# Nanobody design against an Actinomycetes SDR family NAD(P)-dependent oxidoreductase

Target sequence: MRLAGRSVLVTGATGGIGGAITHDLARRGCAVIVTGRRQTHVTRLVTELGPPARGLVADLTKPEEIRDLLASADPVDVLVANAGS

Starting nanobody, numbered sequentially along the chain: QVQLVESGGGLVQAGGSLRLSCAASGRTFSINSIGWFRQAQGKEREFVATIFLLDSITYYTNSVKGRFTISRDDATNTVYLQMNSLKPEDTAIYYCAAPVNKRYIPIGEAKKYDYWGQGTQVTVSS

Modelled complex:
Amino acid sequence: MRLAGRSVLVTGATGGIGGAITHDLARRGCAVIVTGRRQTHVTRLVTELGPPARGLVADLTKPEEIRDLLASADPVDVLVANAGS
Amino acid sequence: QVQLVESGGGLVQAGGSLRLSCAASGRTFSINSIGWFRQAQGKEREFVATIFLLDSITYYTNSVKGRFTISRDDATNTVYLQMNSLKPEDTAIYYCAAPVNKRYIPIGEAKKYDYWGQGTQVTVSS
Repeated sequence: MRLAGRSVLVTGATGGIGGAITHDLARRGCAVIVTGRRQTHVTRLVTELGPPARGLVADLTKPEEIRDLLASADPVDVLVANAGS
Repeated sequence: QVQLVESGGGLVQAGGSLRLSCAASGRTFSINSIGWFRQAQGKEREFVATIFLLDSITYYTNSVKGRFTISRDDATNTVYLQMNSLKPEDTAIYYCAAPVNKRYIPIGEAKKYDYWGQGTQVTVSS
């Protein structure tokens, strides 16, 4: 599957492994959507990546925030579920 | 509701400087960033720079990096765009804008910005 030009949502992106995943996807030409619970951490990662990256601040243990995240995101081609237990 | 009003535009010679202001009023606690966009005649609106209000992190498009600086004055709810070493290609209407969704962190995605000022004209002559 060709990833360049795809919109990729990464959960748990502000953690160590998530950060590495997002940088790698951006290098491959993906439009990365960064998620995390803390605004400052999401903002920092998005500014490191630059456009077309964008961020969504959400607590994925709360169903209403998952619904808001999905409603706010433009179409997503690929989901990388990195948020752990 | 948030209202944004730009000021400080004008005519300047190439190599000169201008400082734009974006004064925010209303429910300013409801916004988390202020972005600057510009639109030259006959062109699409383009992203210039943004500041995130919680931690003052900034991001600049490559064509203005090193020449433009965003600063803020929380006492007056005003964000400034200091524009140095201006070039004729910087000629445009400059807009400040803010998204309404505090959970969304757009950089340069104009469609995700909900509050817009009226714009201020910057003209750089050679």

Nothing here was measured: every structure and every effect on binding is a computed prediction.

## CDR3 and CDR2 along the target's helix and strand

It seems that I57Q+K102N+I107S, placed in the starting sequence, is highly unfavorable to predicted binding. No reliable pose emerges. The binder's Ile57 had rested on target helix residues Thr43, Arg44 and Thr47, and its Ile107 on Val46, Thr47 and Pro51, while its Lys102 only grazed the target. Making both isoleucines polar probably removes useful hydrophobic cover.

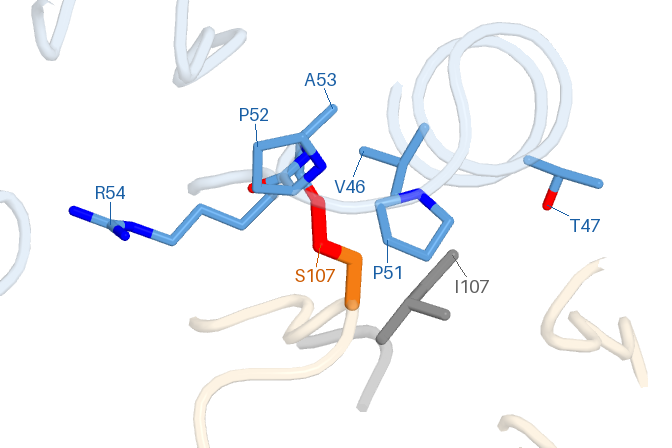
I107S near target Val46, Thr47 and Pro51, with the old side chain gray, the new one orange and target residues blue. Only one of the repeated predictions is pictured each time, with dashes for its possible hydrogen bonds; the text goes by what most predictions agree on, which may be fewer bonds.

Scoring N101H+I105M+I107K suggests much poorer binding, with no dependable model of the complex. In the parent sequence, Asn101 hydrogen-bonds to target Ser72, and Ile105 lies against target Val46 and Val57 while pairing backbones with Gly55. A lysine at 107 would bring charge to a largely nonpolar patch, though the three swaps cannot be separated.

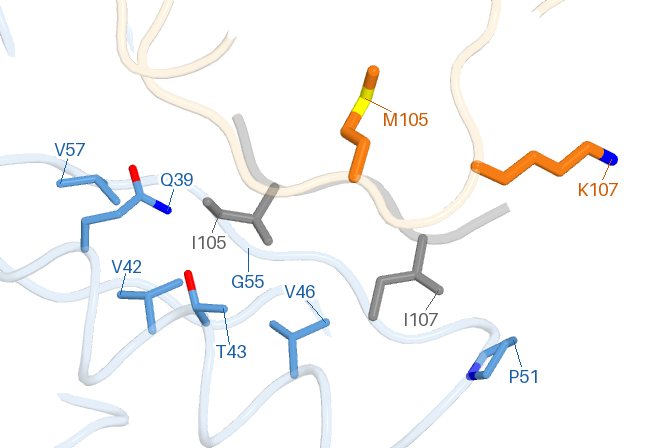
I105M and I107K near target Val46, Pro51, Gly55 and Val57.

In comparison to the parent sequence, the binder carrying Y59D+Y104I+I105R shows a large predicted loss of affinity. Its placement is uncertain. The swaps remove the binder's Tyr59 ring from target Thr47, Gly50 and Pro51, and its Tyr104 ring from Arg54 and Leu56. Arginine at 105 is also a likely misfit between the target's valines.

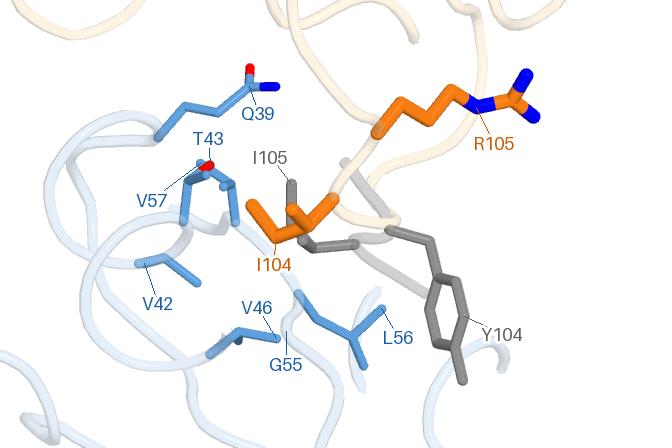
Y104I and I105R near target Val46, Leu56 and Val57.

Benchmarked against the parent sequence, the I57V+I105D candidate ranks far lower for predicted binding. It too lacks a trustworthy pose. Valine merely trims binder position 57, so the stronger suspect is Asp105, whose carboxylate would have to shed water beside target Val46 and Val57.

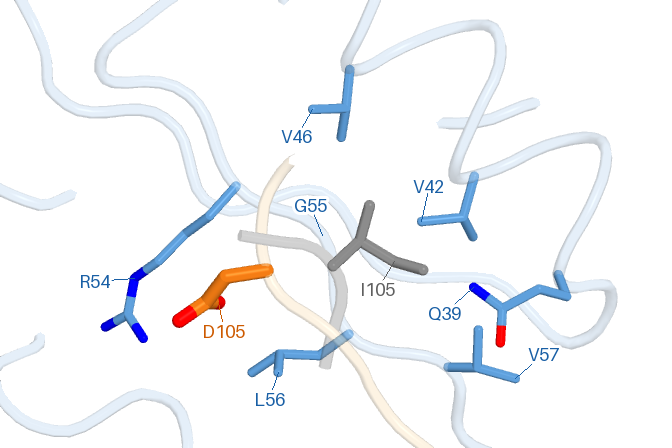
I105D near target Val46, Gly55 and Val57.

When L54V+Y59F+I105L is applied, predicted binding stays about the same. The binder's Leu105 keeps the backbone bond to target Gly55 and the contact with Val57, exchanging Val46 for Gln39 and Val42. Phe59 touches the same target residues as the tyrosine, suggesting that the hydroxyl is dispensable, and Val54 holds target Gln39 but loses Thr40. The parent sequence is retained.

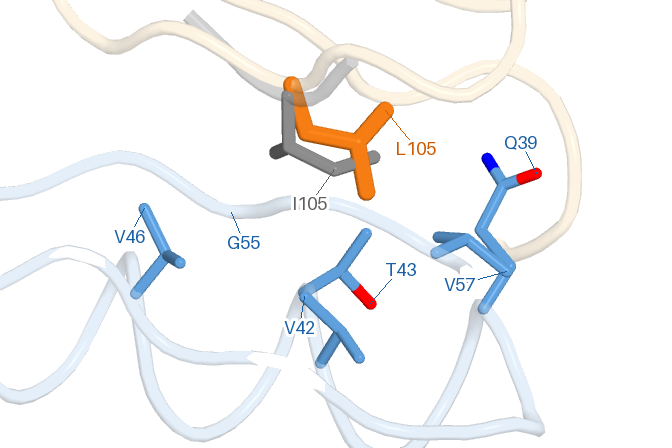
I105L near target Gln39, Val42, Gly55 and Val57.

Carrying F52I+N101L+I107T, the binder is predicted to be severely impaired relative to the parent sequence. No convincing pose is found. Its Phe52 ring had covered target Thr43 and Thr47, leucine cannot reproduce Asn101's hydrogen bond to target Ser72, and threonine offers less nonpolar surface at 107. Any of these could contribute.

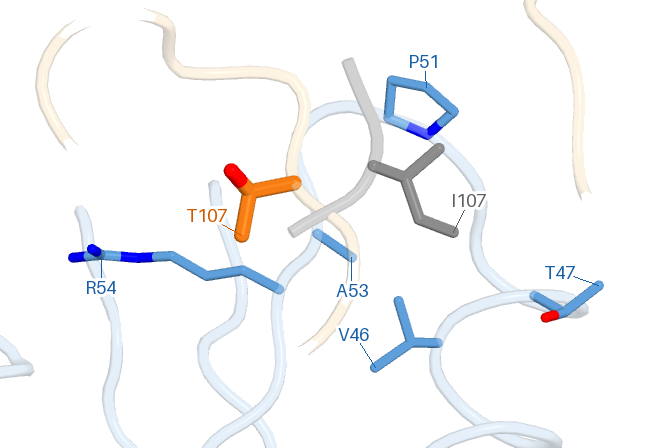
I107T near target Val46, Thr47 and Pro51.

It seems that R103Y+I105D is strongly unfavorable to modelled binding, and the complex cannot be placed with confidence. The binder's Arg103 had paired backbones with target Val57 and formed a salt bridge with Glu65. Tyrosine gives up that charge, while aspartate again occupies the hydrophobic site at 105.

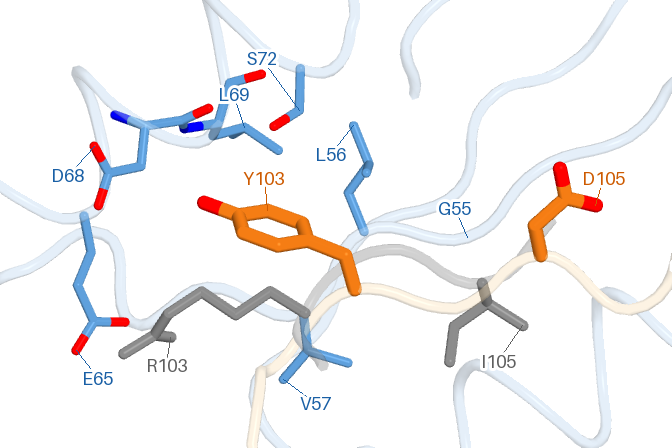
R103Y and I105D near target Gly55, Val57 and Glu65.

## The helix face and the CDR3 flanks

Scoring L54H+I57S+E109W suggests poorer binding. The binder's His54 gains a hydrogen bond to target Gln39, but Ser57 only brushes Thr43, where isoleucine had spanned three helix residues. Trp109 lies against target Arg54 and Asp74, giving up the glutamate's salt bridge to Arg54. The new contacts apparently do not repay these losses.

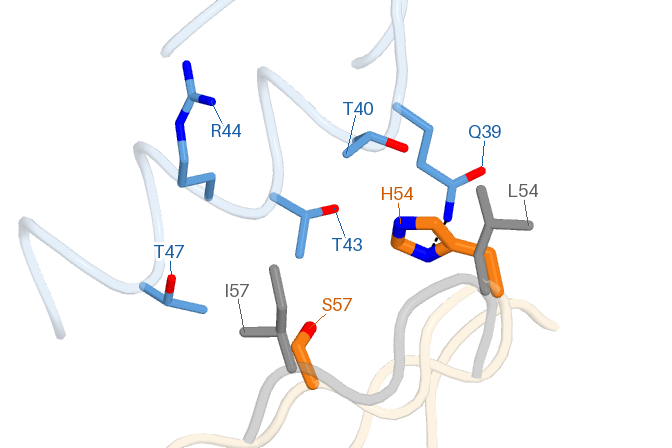
L54H and I57S near target Gln39, Thr43, Arg44 and Thr47.

In comparison to the parent sequence, the binder carrying Y104L+I107T shows essentially no change in predicted affinity. Its Leu104 keeps target Leu56 but loses Arg54. Thr107 stays on target Val46 and Pro51 and adds a hydrogen bond to the Ala53 backbone, which may offset reduced packing on Thr47. Threonine can therefore be accommodated here, pointing to the other swaps, or the combination, in F52I+N101L+I107T. Neither swap is carried forward.

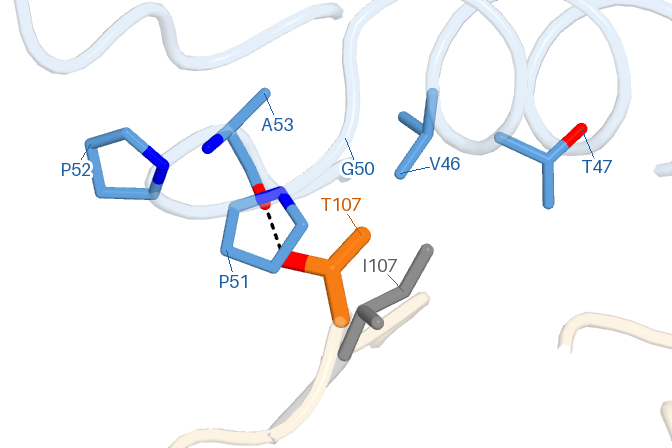
I107T near target Val46, Pro51 and Ala53.

Benchmarked against the parent sequence, I57T+Y59R+R103S ranks much lower for predicted binding. No credible pose remains. The candidate makes binder position 57 more polar, replaces the ring beside target Pro51 with a charged chain and removes the salt bridge to target Glu65, plausibly weakening several parts of the interface at once.

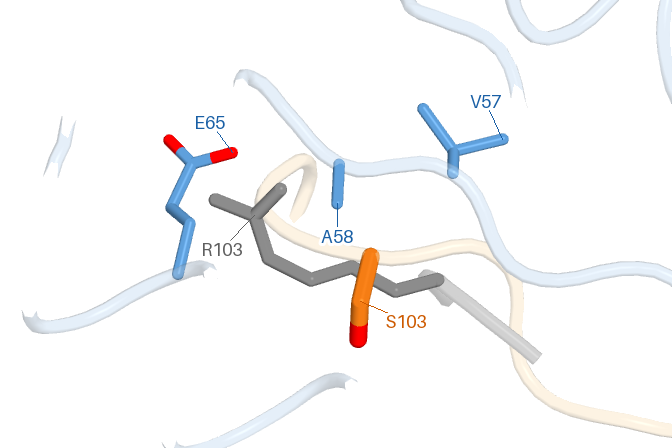
R103S near target Val57 and Glu65.

## The Pro51 loop and neighboring contacts

When S56D+I107M+G108D is applied, binding is predicted to strengthen greatly. The binder's Met107 keeps the isoleucine's contacts with target Val46, Thr47 and Pro51. Asp108 reaches Pro51, where glycine made no steady contact, and the binder's framework residue Phe47 joins it there. Asp56, like the serine before it, has no lasting target contact. Fuller enclosure of the proline may explain the gain, although no swap is isolated. All three enter the parent sequence.

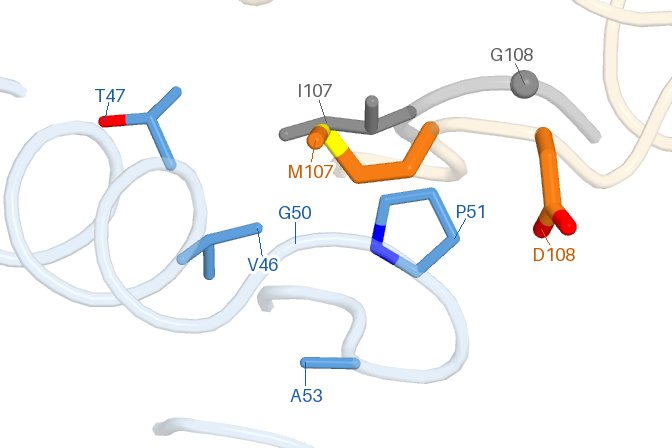
I107M and G108D near target Val46, Thr47 and Pro51.

Carrying F52A+Y104I, the binder is impaired in predicted binding relative to this new parent sequence. Its Ala52 hardly reaches target Thr43 and loses Thr47, while Ile104 keeps Leu56 and Ser72 but loses Ala73. Since a non-aromatic leucine was tolerated at 104 earlier, the missing Phe52 ring is the likelier cause.

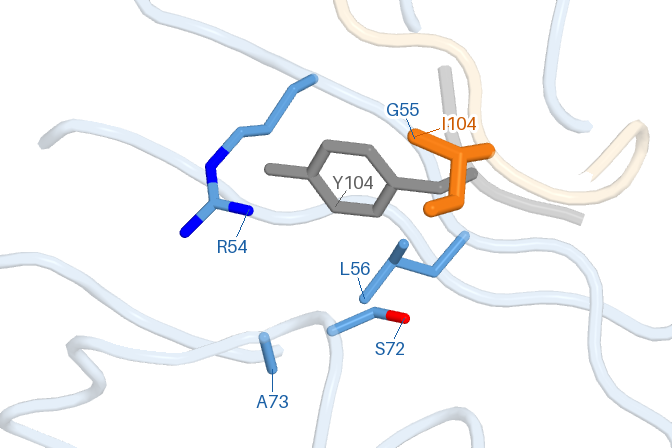
Y104I near target Leu56, Ser72 and Ala73.

It seems that I57V+R103H+E109D is unfavorable to predicted binding. The binder's Val57 preserves contact with target Arg44 and Thr47, and Asp109 preserves the salt bridge to Arg54. His103 still pairs backbones with the target strand but no longer reaches Glu65, and binder Lys111 loses its salt bridge to target Asp74. Those missing charge pairs may account for the decline.

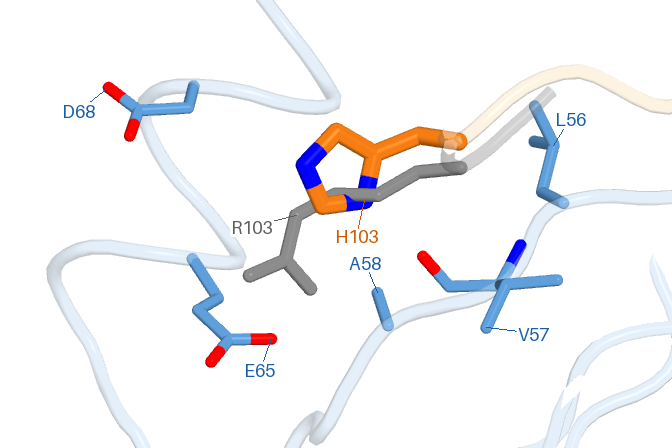
R103H near target Val57, Glu65 and Asp68.

## The two ends of the target helix

Scoring D55S+D108V suggests far poorer binding. The binder's Ser55 still meets target Thr40, and Val108 still meets Pro51, so the swapped residues' own contacts do not explain the drop. However, binder Phe47 and Met107 both leave Pro51, hinting that the arrangement around the proline has loosened.

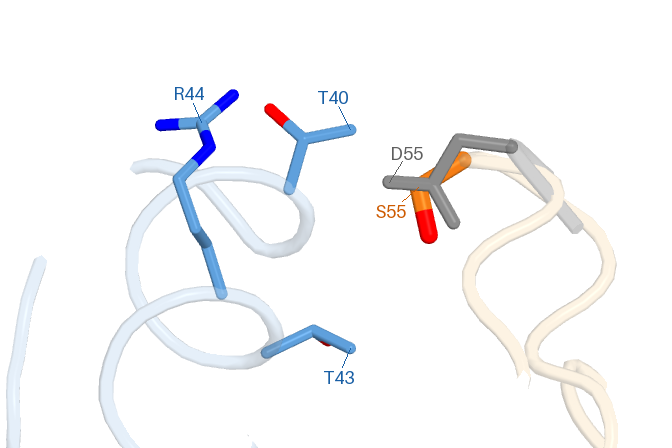
D55S near target Thr40, Thr43 and Arg44.

In comparison to the parent sequence, the binder carrying D55P+P106T shows a gain in predicted affinity. Its Pro55 extends the aspartate's contact with target Thr40 to Thr43 and Arg44, and binder Leu54 gains a backbone hydrogen bond to Gln39. The ring may both fit the helix and steady the CDR2 turn. Thr106 has no steady contact, but neighboring Ile105 now packs against target Val46 and Val57, so either swap could be helping. Both join the parent sequence.

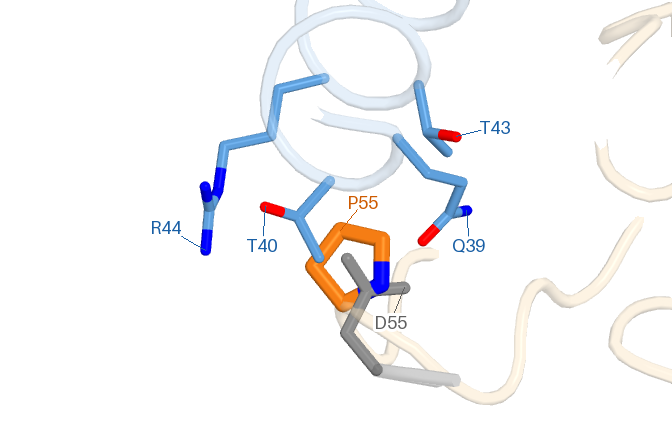
D55P near target Gln39, Thr40, Thr43 and Arg44.

Benchmarked against that parent sequence, Y59M+M107Y+E109Q ranks far lower for predicted binding. The binder's Met59 touches target Thr47 instead of Gly50 and Pro51, Tyr107 loses Gly50, and framework Phe47 comes away from Pro51. Position 109 makes only slight contact before and after. Disturbed packing around the target loop is again a plausible cause.

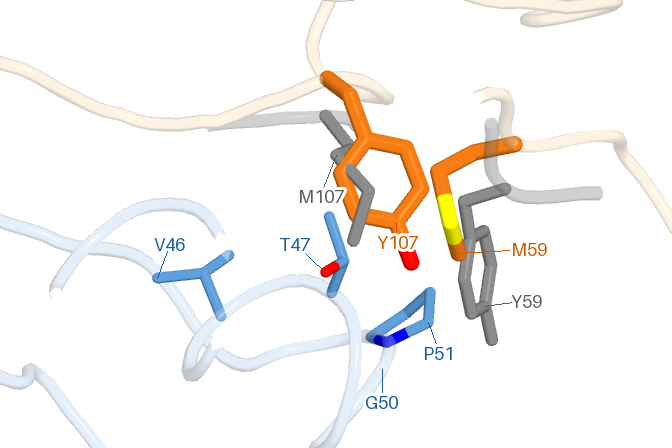
M107Y and Y59M near target Thr47, Gly50 and Pro51.

## What the target wants from a binder

The best design carries D55P+S56D+P106T+I107M+G108D. It is predicted to bind far better than the start, with a confidently modelled interface.

Final sequence: QVQLVESGGGLVQAGGSLRLSCAASGRTFSINSIGWFRQAQGKEREFVATIFLLPDITYYTNSVKGRFTISRDDATNTVYLQMNSLKPEDTAIYYCAAPVNKRYITMDEAKKYDYWGQGTQVTVSS

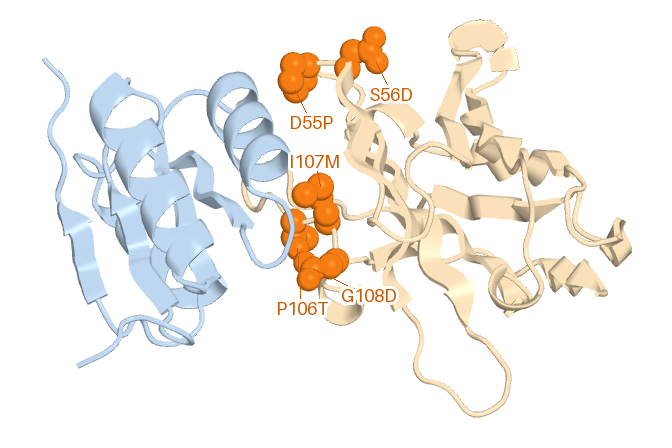
The final complex, with the target pale blue, the binder pale orange and side chains that differ from the start as orange spheres.

Along the target strand, the predictions favor backbone pairing from binder positions 103 and 105 to Val57 and Gly55. Position 103 suits arginine, whose salt bridge goes to Glu65 at first and Asp68 in the final model. Position 104 accepts tyrosine or leucine over target Leu56, and 105 suits isoleucine or leucine.

On the target helix from Thr40 to Thr47, they favor nonpolar cover from the binder's Phe52, Pro55 and Ile57. Around target Pro51, they favor an aromatic ring at binder position 59, together with Phe47, Met107 and Asp108.

The predictions argue against charge at binder position 105, small or polar residues at 52 and 57, loss of Arg103, and swaps that open the packing around target Pro51. Every candidate combined several swaps, so these preferences are inferences rather than isolated effects.